# Substitutions in a minibinder against Lacimicrobium pullulanase

The target is pullulanase from Lacimicrobium, possibly a single domain of it: MKNLFRKTSQLLLLLSVAACSSLPQVITPVSPPDELYLRGVFNWWEAEESFRLYKLSDRLYTAETELIADGQPYDFRIADADWSKGANCGYQDKEADEVIRLNRSVNADCSSINNNFKFTPRETGIYQFFIDFNDVQSPTVKIRRKK

The starting design is a 66-residue minibinder: MTAYEKLEKAKNELLEAPREFDREMKKLMEKHPDKLEELKEIADETHPVMRRILYAMEDAMEVLAA

In silico complex, binder last:
Amino acid sequence: MKNLFRKTSQLLLLLSVAACSSLPQVITPVSPPDELYLRGVFNWWEAEESFRLYKLSDRLYTAETELIADGQPYDFRIADADWSKGANCGYQDKEADEVIRLNRSVNADCSSINNNFKFTPRETGIYQFFIDFNDVQSPTVKIRRKK
Amino acid sequence: MTAYEKLEKAKNELLEAPREFDREMKKLMEKHPDKLEELKEIADETHPVMRRILYAMEDAMEVLAA
């Protein structure tokens, strides 16, 4: 019988590490997330490589997609493949930020759920989406028509 | 299950069909670049219809949750 493997010492060590866990303080990211996708009704909420945002400048990321103007909104988020906290971005304030108008920035919250953005294109075409982490704790989102 | 929960389950299961449709259309467009415009037209006709269905389910769920 070999219960000798110092299970008690290992257990105490694990408990002390667990006691250092800080709860539930918002983990504020110090840098932008490395992996972000456009995820929305336009691609059925998938994390697809062709919808991955790419870096335009230091804290500015972008991707583009065609949207079809049929009078219905597109619900979407900017998120990683796992919907990770800190990398799962929707609107910050429902009244101010949920409905995006072309060429107008809105504030994002990357640590909440049930806060999808909505955008209704007026013309069918290619739209460019931006997320700007100039303030990593309060990023902004904007949509432009690329034509 | 409540009506809300049944609609939510059906909506989540529905998403698999347009995802697979898009993957197959992408393969067809790569295989047949000479038919790209025709294939894209079919995809563009399908997407608004599937989006309307999805949102109709969500609208019904919102009414049930009120």

All structures and binding effects described here come from computation, and none has been measured.

## 1. H47V

Binder His47, in helix 2, rests against Trp44 in a target loop. The H47V mutant scores far below the parent (the best design so far, here the starting one) and is discarded. No reliable binding pose emerges for it. A short, branched valine probably cannot replace the flat ring that histidine presents to the tryptophan.

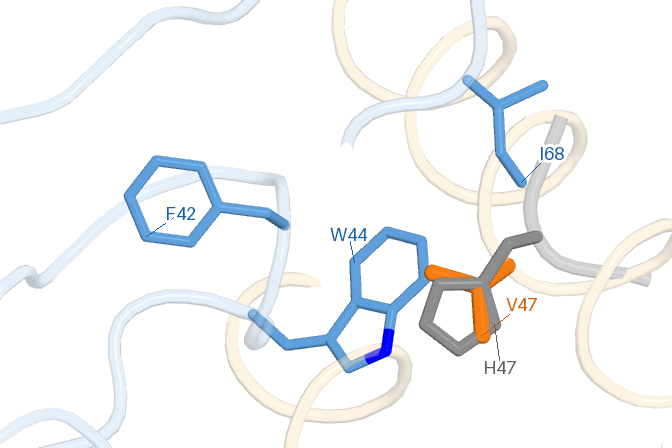
H47V on the parent's pose near target Phe42, Trp44 and Ile68, with the old side chain in gray, the new one in orange and target residues in blue. Throughout, dashed lines are the polar contacts of just the one model drawn; a bond that most other predictions lack is treated as absent in the text.

## 2. R19E

Arg19, in binder helix 1, hydrogen-bonds to the backbone of target Trp44 and lies against Trp44 and Glu46. The predicted effect of R19E is strongly negative, and the parent is kept. The mutant has no dependable placement on the target. Glutamate cannot donate the hydrogen bond, and its negative charge would likely be repelled by Glu46.

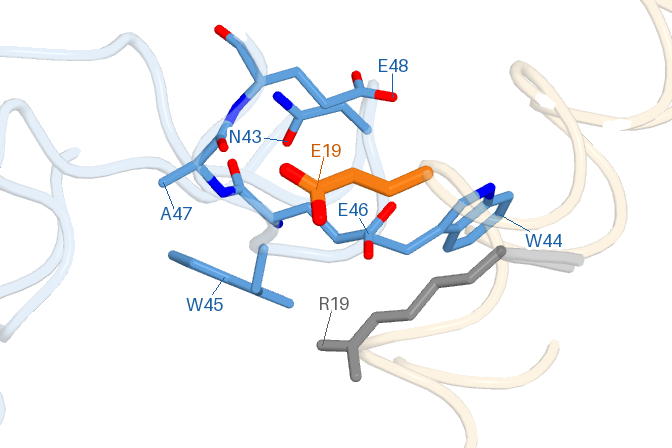
R19E on the parent's pose, near target Trp44, Trp45 and Glu46.

## 3. R51Y

Arg51, in binder helix 2, forms a salt bridge with target Asp70, hydrogen-bonds to Tyr74 and the Gln72 backbone, and packs against Val41 and Tyr74. R51Y is predicted to destabilize the complex severely and is dropped. Its binding geometry is uncertain. Tyrosine has no positive charge to offer Asp70, and its rigid ring seems unlikely to reach the same polar partners.

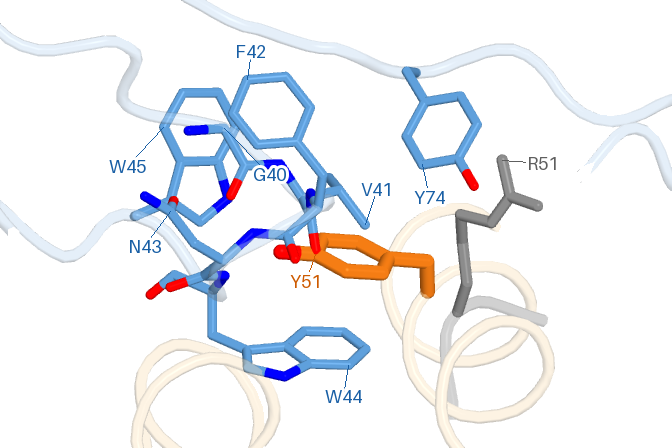
R51Y on the parent's pose, near target Val41, Trp44 and Tyr74.

## 4. R52I

The neighboring binder residue, Arg52, touches only target Gln72. The R52I mutant is predicted to bind much worse, so the parent stands. No convincing complex is obtained, a larger effect than this modest contact explains. A branched, nonpolar side chain may be poorly suited to the polar surroundings of Gln72.

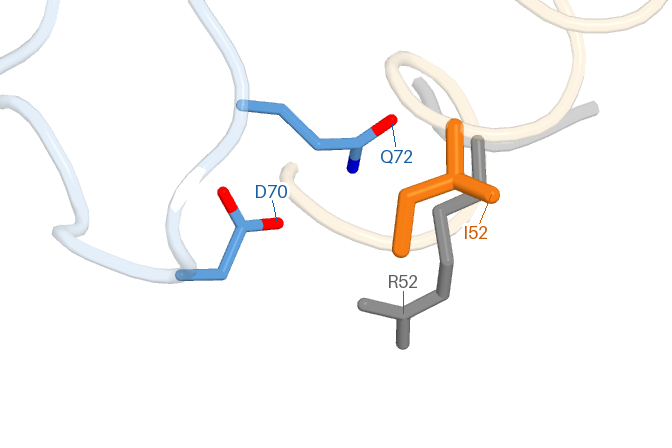
R52I on the parent's pose, near target Asp70 and Gln72.

## 5. R19H + Y55F

This mutant changes binder Arg19, the partner of target Trp44 and Glu46, together with Tyr55 in helix 2. Tyr55 packs against target Val41, Pro73 and Asp75 and hydrogen-bonds to the backbone of the latter two. The pair scores far below the parent and is not retained. The pose is unresolved. Histidine is shorter than arginine and mostly neutral, while phenylalanine lacks the tyrosine hydroxyl, but their contributions cannot be separated.

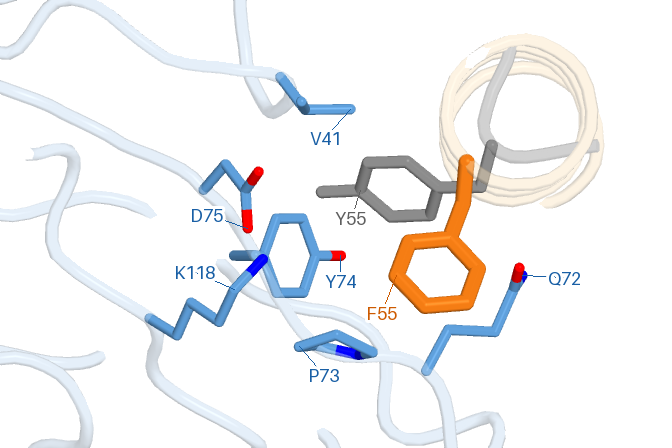
Y55F on the parent's pose, near target Val41, Pro73 and Asp75.

## 6. P48I

Pro48 lies within binder helix 2 and contacts target Ile68 and Asp70. P48I is predicted to stabilize the complex, and the mutant becomes the parent. Ile48 keeps those contacts and adds a backbone hydrogen bond with Gln72. Binder Arg51 also gains packing against target Trp44 and Gln72 and a hydrogen bond to the Pro73 backbone. Isoleucine is a natural hydrophobic partner for Ile68, and removing a proline may let the helix settle more closely onto the target.

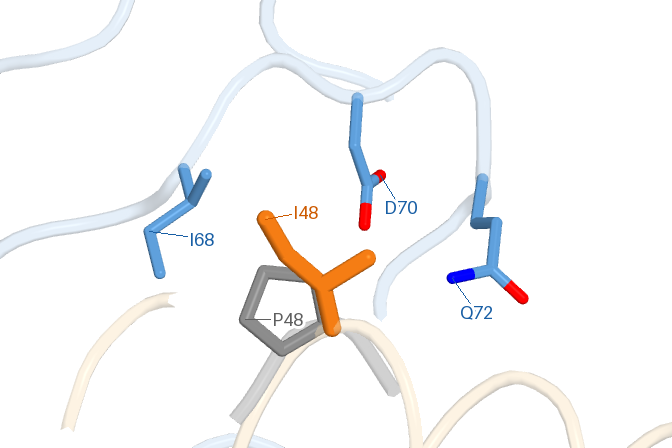
P48I with target Ile68, Asp70 and Gln72.

## 7. R23T + L54K

Binder Arg23, in helix 1, forms a salt bridge with target Glu46, while Leu54, in helix 2, just grazes target Val41. Together, R23T and L54K have a strongly negative predicted effect and are rejected. The mutant cannot be positioned with confidence. Threonine cannot form the salt bridge, and lysine would bring a charge next to a nonpolar valine; either or both could be responsible.

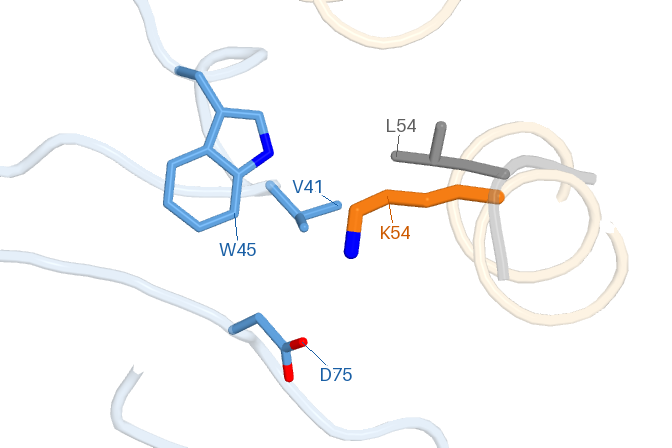
L54K on the parent's pose, near target Val41, Trp45 and Asp75.

## 8. R19F

Binder Arg19 still lies against target Trp44 and Glu46 and hydrogen-bonds to the Trp44 backbone. With phenylalanine in its place, the binder is predicted to bind far worse, and the parent is unchanged. Again there is no trustworthy pose. Although an aromatic ring could in principle pack against tryptophan, it supplies neither a hydrogen-bond donor nor a positive charge, which this position appears to need.

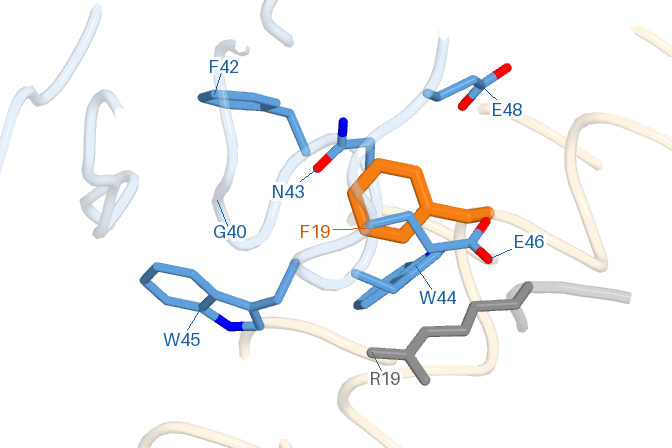
R19F on the parent's pose, near target Trp44, Trp45 and Glu46.

## 9. R52K

In the current parent, binder Arg52 packs against target Gln72 and shares a backbone hydrogen bond with it. R52K scores about level with the parent, which stays in place. Lys52 preserves both interactions, although the pose shifts. Taken with R52I, this suggests that a long, flexible, positive side chain suits the position, without any special need for arginine.

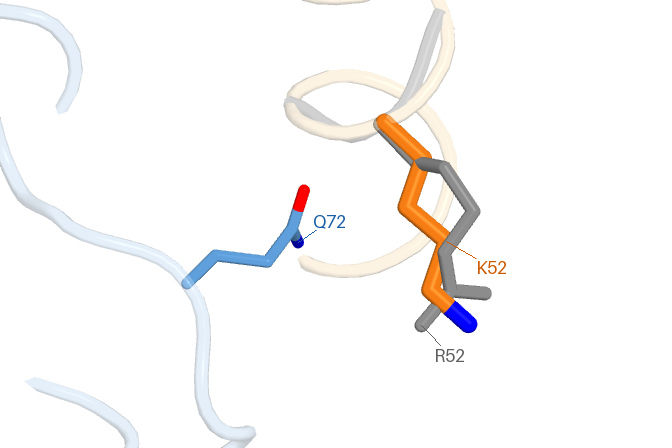
R52K with target Gln72.

## 10. R51F

Binder Arg51 now packs against target Val41, Trp44, Gln72 and Tyr74, pairs with Asp70, and hydrogen-bonds to Tyr74 and the backbone of Gln72 and Pro73. R51F is predicted to destabilize the complex greatly and is set aside. As with tyrosine, no well-defined pose is found. Both results suggest that aromatic bulk cannot replace the charge and hydrogen bonds of this arginine.

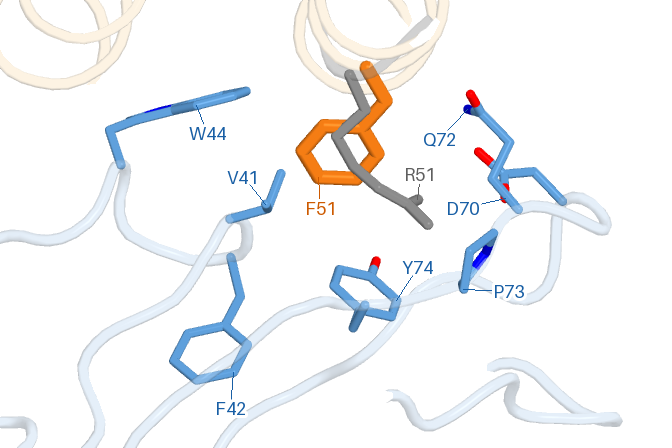
R51F on the parent's pose, near target Trp44, Asp70 and Tyr74.

## 11. K40N

Lys40, in binder helix 2, forms a salt bridge with Glu66 on a target strand. The predicted effect of K40N is negative, and lysine is retained. Asn40 makes no lasting contact with the target, presumably because it is shorter and uncharged. The penalty is smaller than those at Arg19 and Arg51, consistent with a supporting role for this salt bridge.

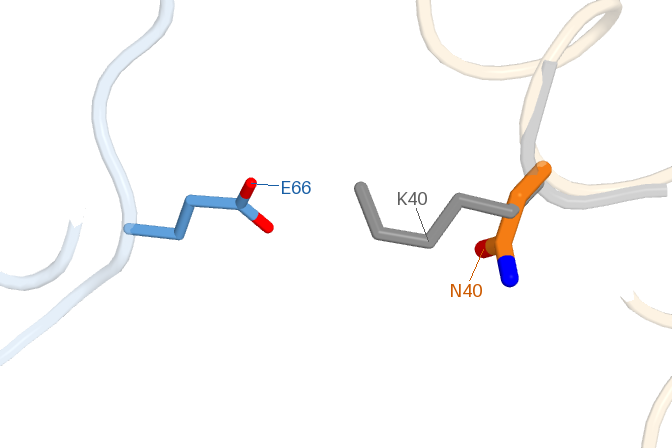
K40N with target Glu66.

## 12. R19K + I48A

Binder Arg19 contacts target Trp44 and Glu46, and binder Ile48 contacts target Ile68, Asp70 and Gln72. The mutant carrying R19K and I48A scores far below the parent and is abandoned.

Lys19 keeps the packing and forms a salt bridge with Glu46, but loses the hydrogen bond to the Trp44 backbone. Ala48 holds on to Asp70 and Gln72 but no longer reaches Ile68. Elsewhere, binder Leu15 loses target Trp44 and Trp45, and binder Arg23 loses its salt bridge with Glu46. Positive charge at position 19 may therefore be insufficient, although the smaller side chain at position 48 could also account for the decline.

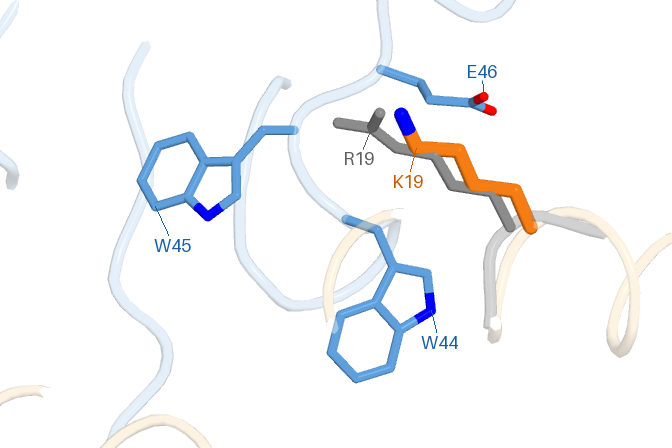
R19K with target Trp44, Trp45 and Glu46.

## 13. L14F

Leu14, in binder helix 1, has no persistent contact with the target. The L14F mutant is predicted to bind better and is adopted as the parent. Phe14 also stays clear of the target, and binder Leu15 loses its contact with target Trp45, so the contacts do not explain the gain. An indirect effect on packing within the binder is one possibility.

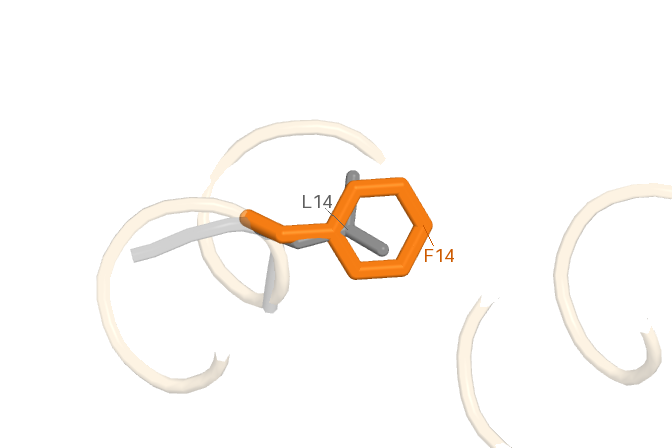
L14F, with no target residue close enough to be drawn.

## 14. P18A + R52K

Pro18, in binder helix 1, lies against target Trp44, and binder Arg52 meets target Gln72 through packing and a backbone hydrogen bond. The predicted effect of P18A with R52K is positive, and both are carried forward.

Ala18 still touches Trp44, while Lys52 packs against Gln72 without the hydrogen bond. Alanine favors a helix far more than proline does and may regularize the segment facing Trp44. The neutral result for R52K alone points toward P18A, but it comes from an earlier parent, so the attribution is tentative.

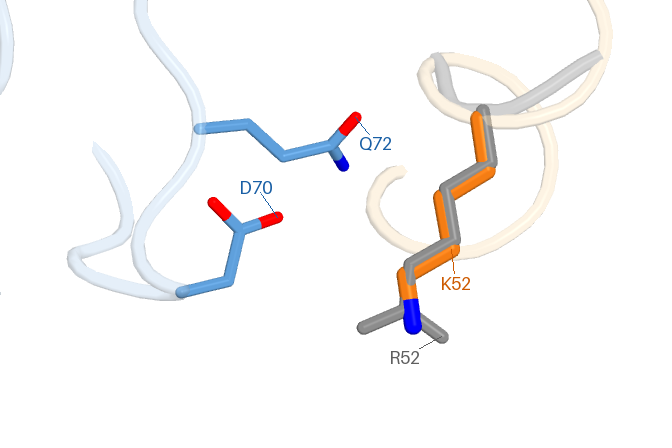
R52K with target Asp70 and Gln72.

## 15. K31E + L36K

Neither Lys31 in binder helix 1 nor Leu36 in helix 2 makes regular contact with the target. Combining K31E and L36K leaves predicted binding essentially unchanged, and the parent is kept. The new side chains are also away from the interface, which probably explains why the altered charges are tolerated.

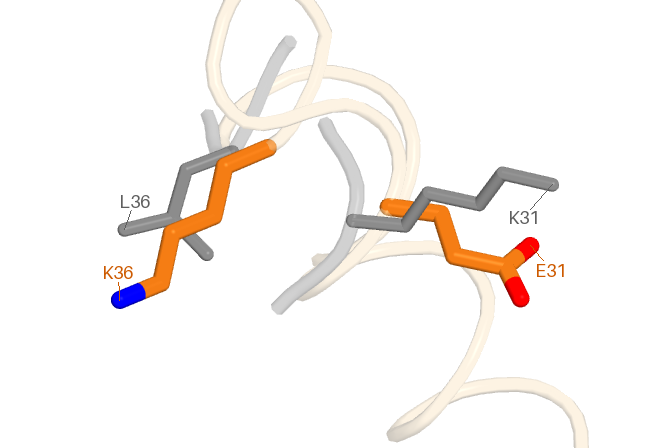
K31E + L36K, with no target residue close enough to be drawn.

## 16. Y55R + E58D

Binder Tyr55 packs against target Val41 and Asp75 and hydrogen-bonds to the backbone of Pro73 and Asp75. Binder Glu58, also in helix 2, sits close to the like charge of Asp75. The Y55R + E58D mutant scores on a par with the parent and does not replace it.

Arg55 hydrogen-bonds to target Gln72 and packs against Gln72 and Pro73, while the shorter Asp58 withdraws from the target. Binder Arg51 loses its hydrogen bond to the Pro73 backbone. The new contacts and reduced repulsion may offset the lost interactions.

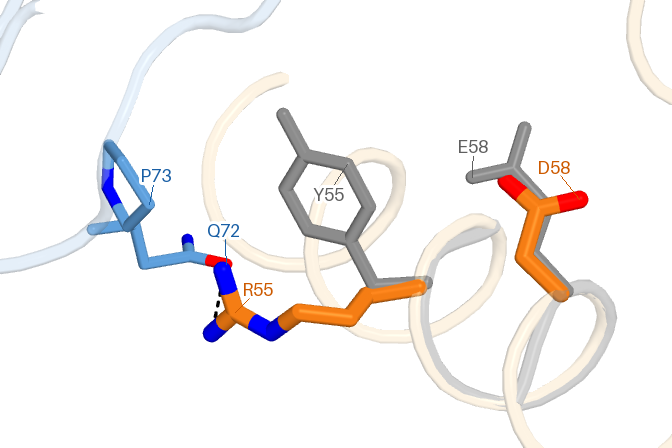
Y55R + E58D with target Gln72 and Pro73, the parent binder superimposed on the mutant's pose.

## Best design

The best design is mutant 14, which carries L14F + P18A + P48I + R52K. It scores far above the starting design, and its interface is predicted with confidence.

Its sequence is: MTAYEKLEKAKNEFLEAAREFDREMKKLMEKHPDKLEELKEIADETHIVMRKILYAMEDAMEVLAA

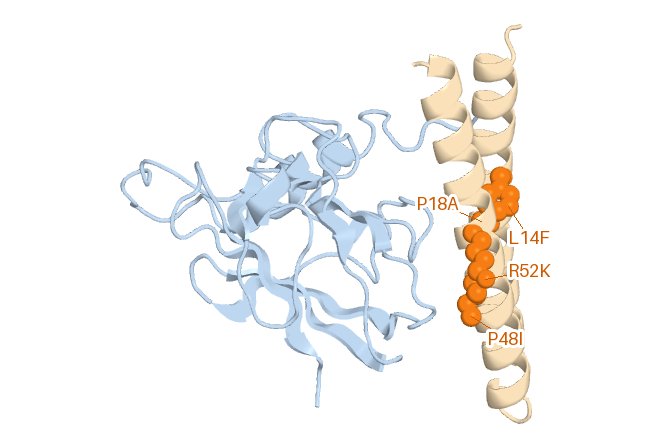
The whole complex, with the target in pale blue, the binder in pale orange and the side chains that differ from the start as orange spheres.

## What the target wants from a binder

The predictions favor a binder that encloses target Trp44. Leu15, Ala18, Arg19 and Asp22 meet it from helix 1, and His47, Met50, Arg51 and Leu54 from helix 2. Arginine is favored at positions 19 and 51, where it combines packing with hydrogen bonds to the target backbone, and histidine is preferred to valine at 47.

Positive side chains suit the target's acidic residues: binder Arg51 pairs with Asp70, Lys40 with Glu66, and Arg23 with Glu46, although Arg23 is never tested alone. Position 48 favors isoleucine over proline against target Ile68, and position 52 accepts arginine or lysine beside Gln72. The best design also has alanine at 18 and phenylalanine at 14, the latter away from the target. Position 55 tolerates arginine in place of tyrosine, at least alongside E58D.

The predictions argue against aromatic residues at 19 or 51, a negative charge at 19, valine at 47, isoleucine at 52 and loss of the positive charge at 40.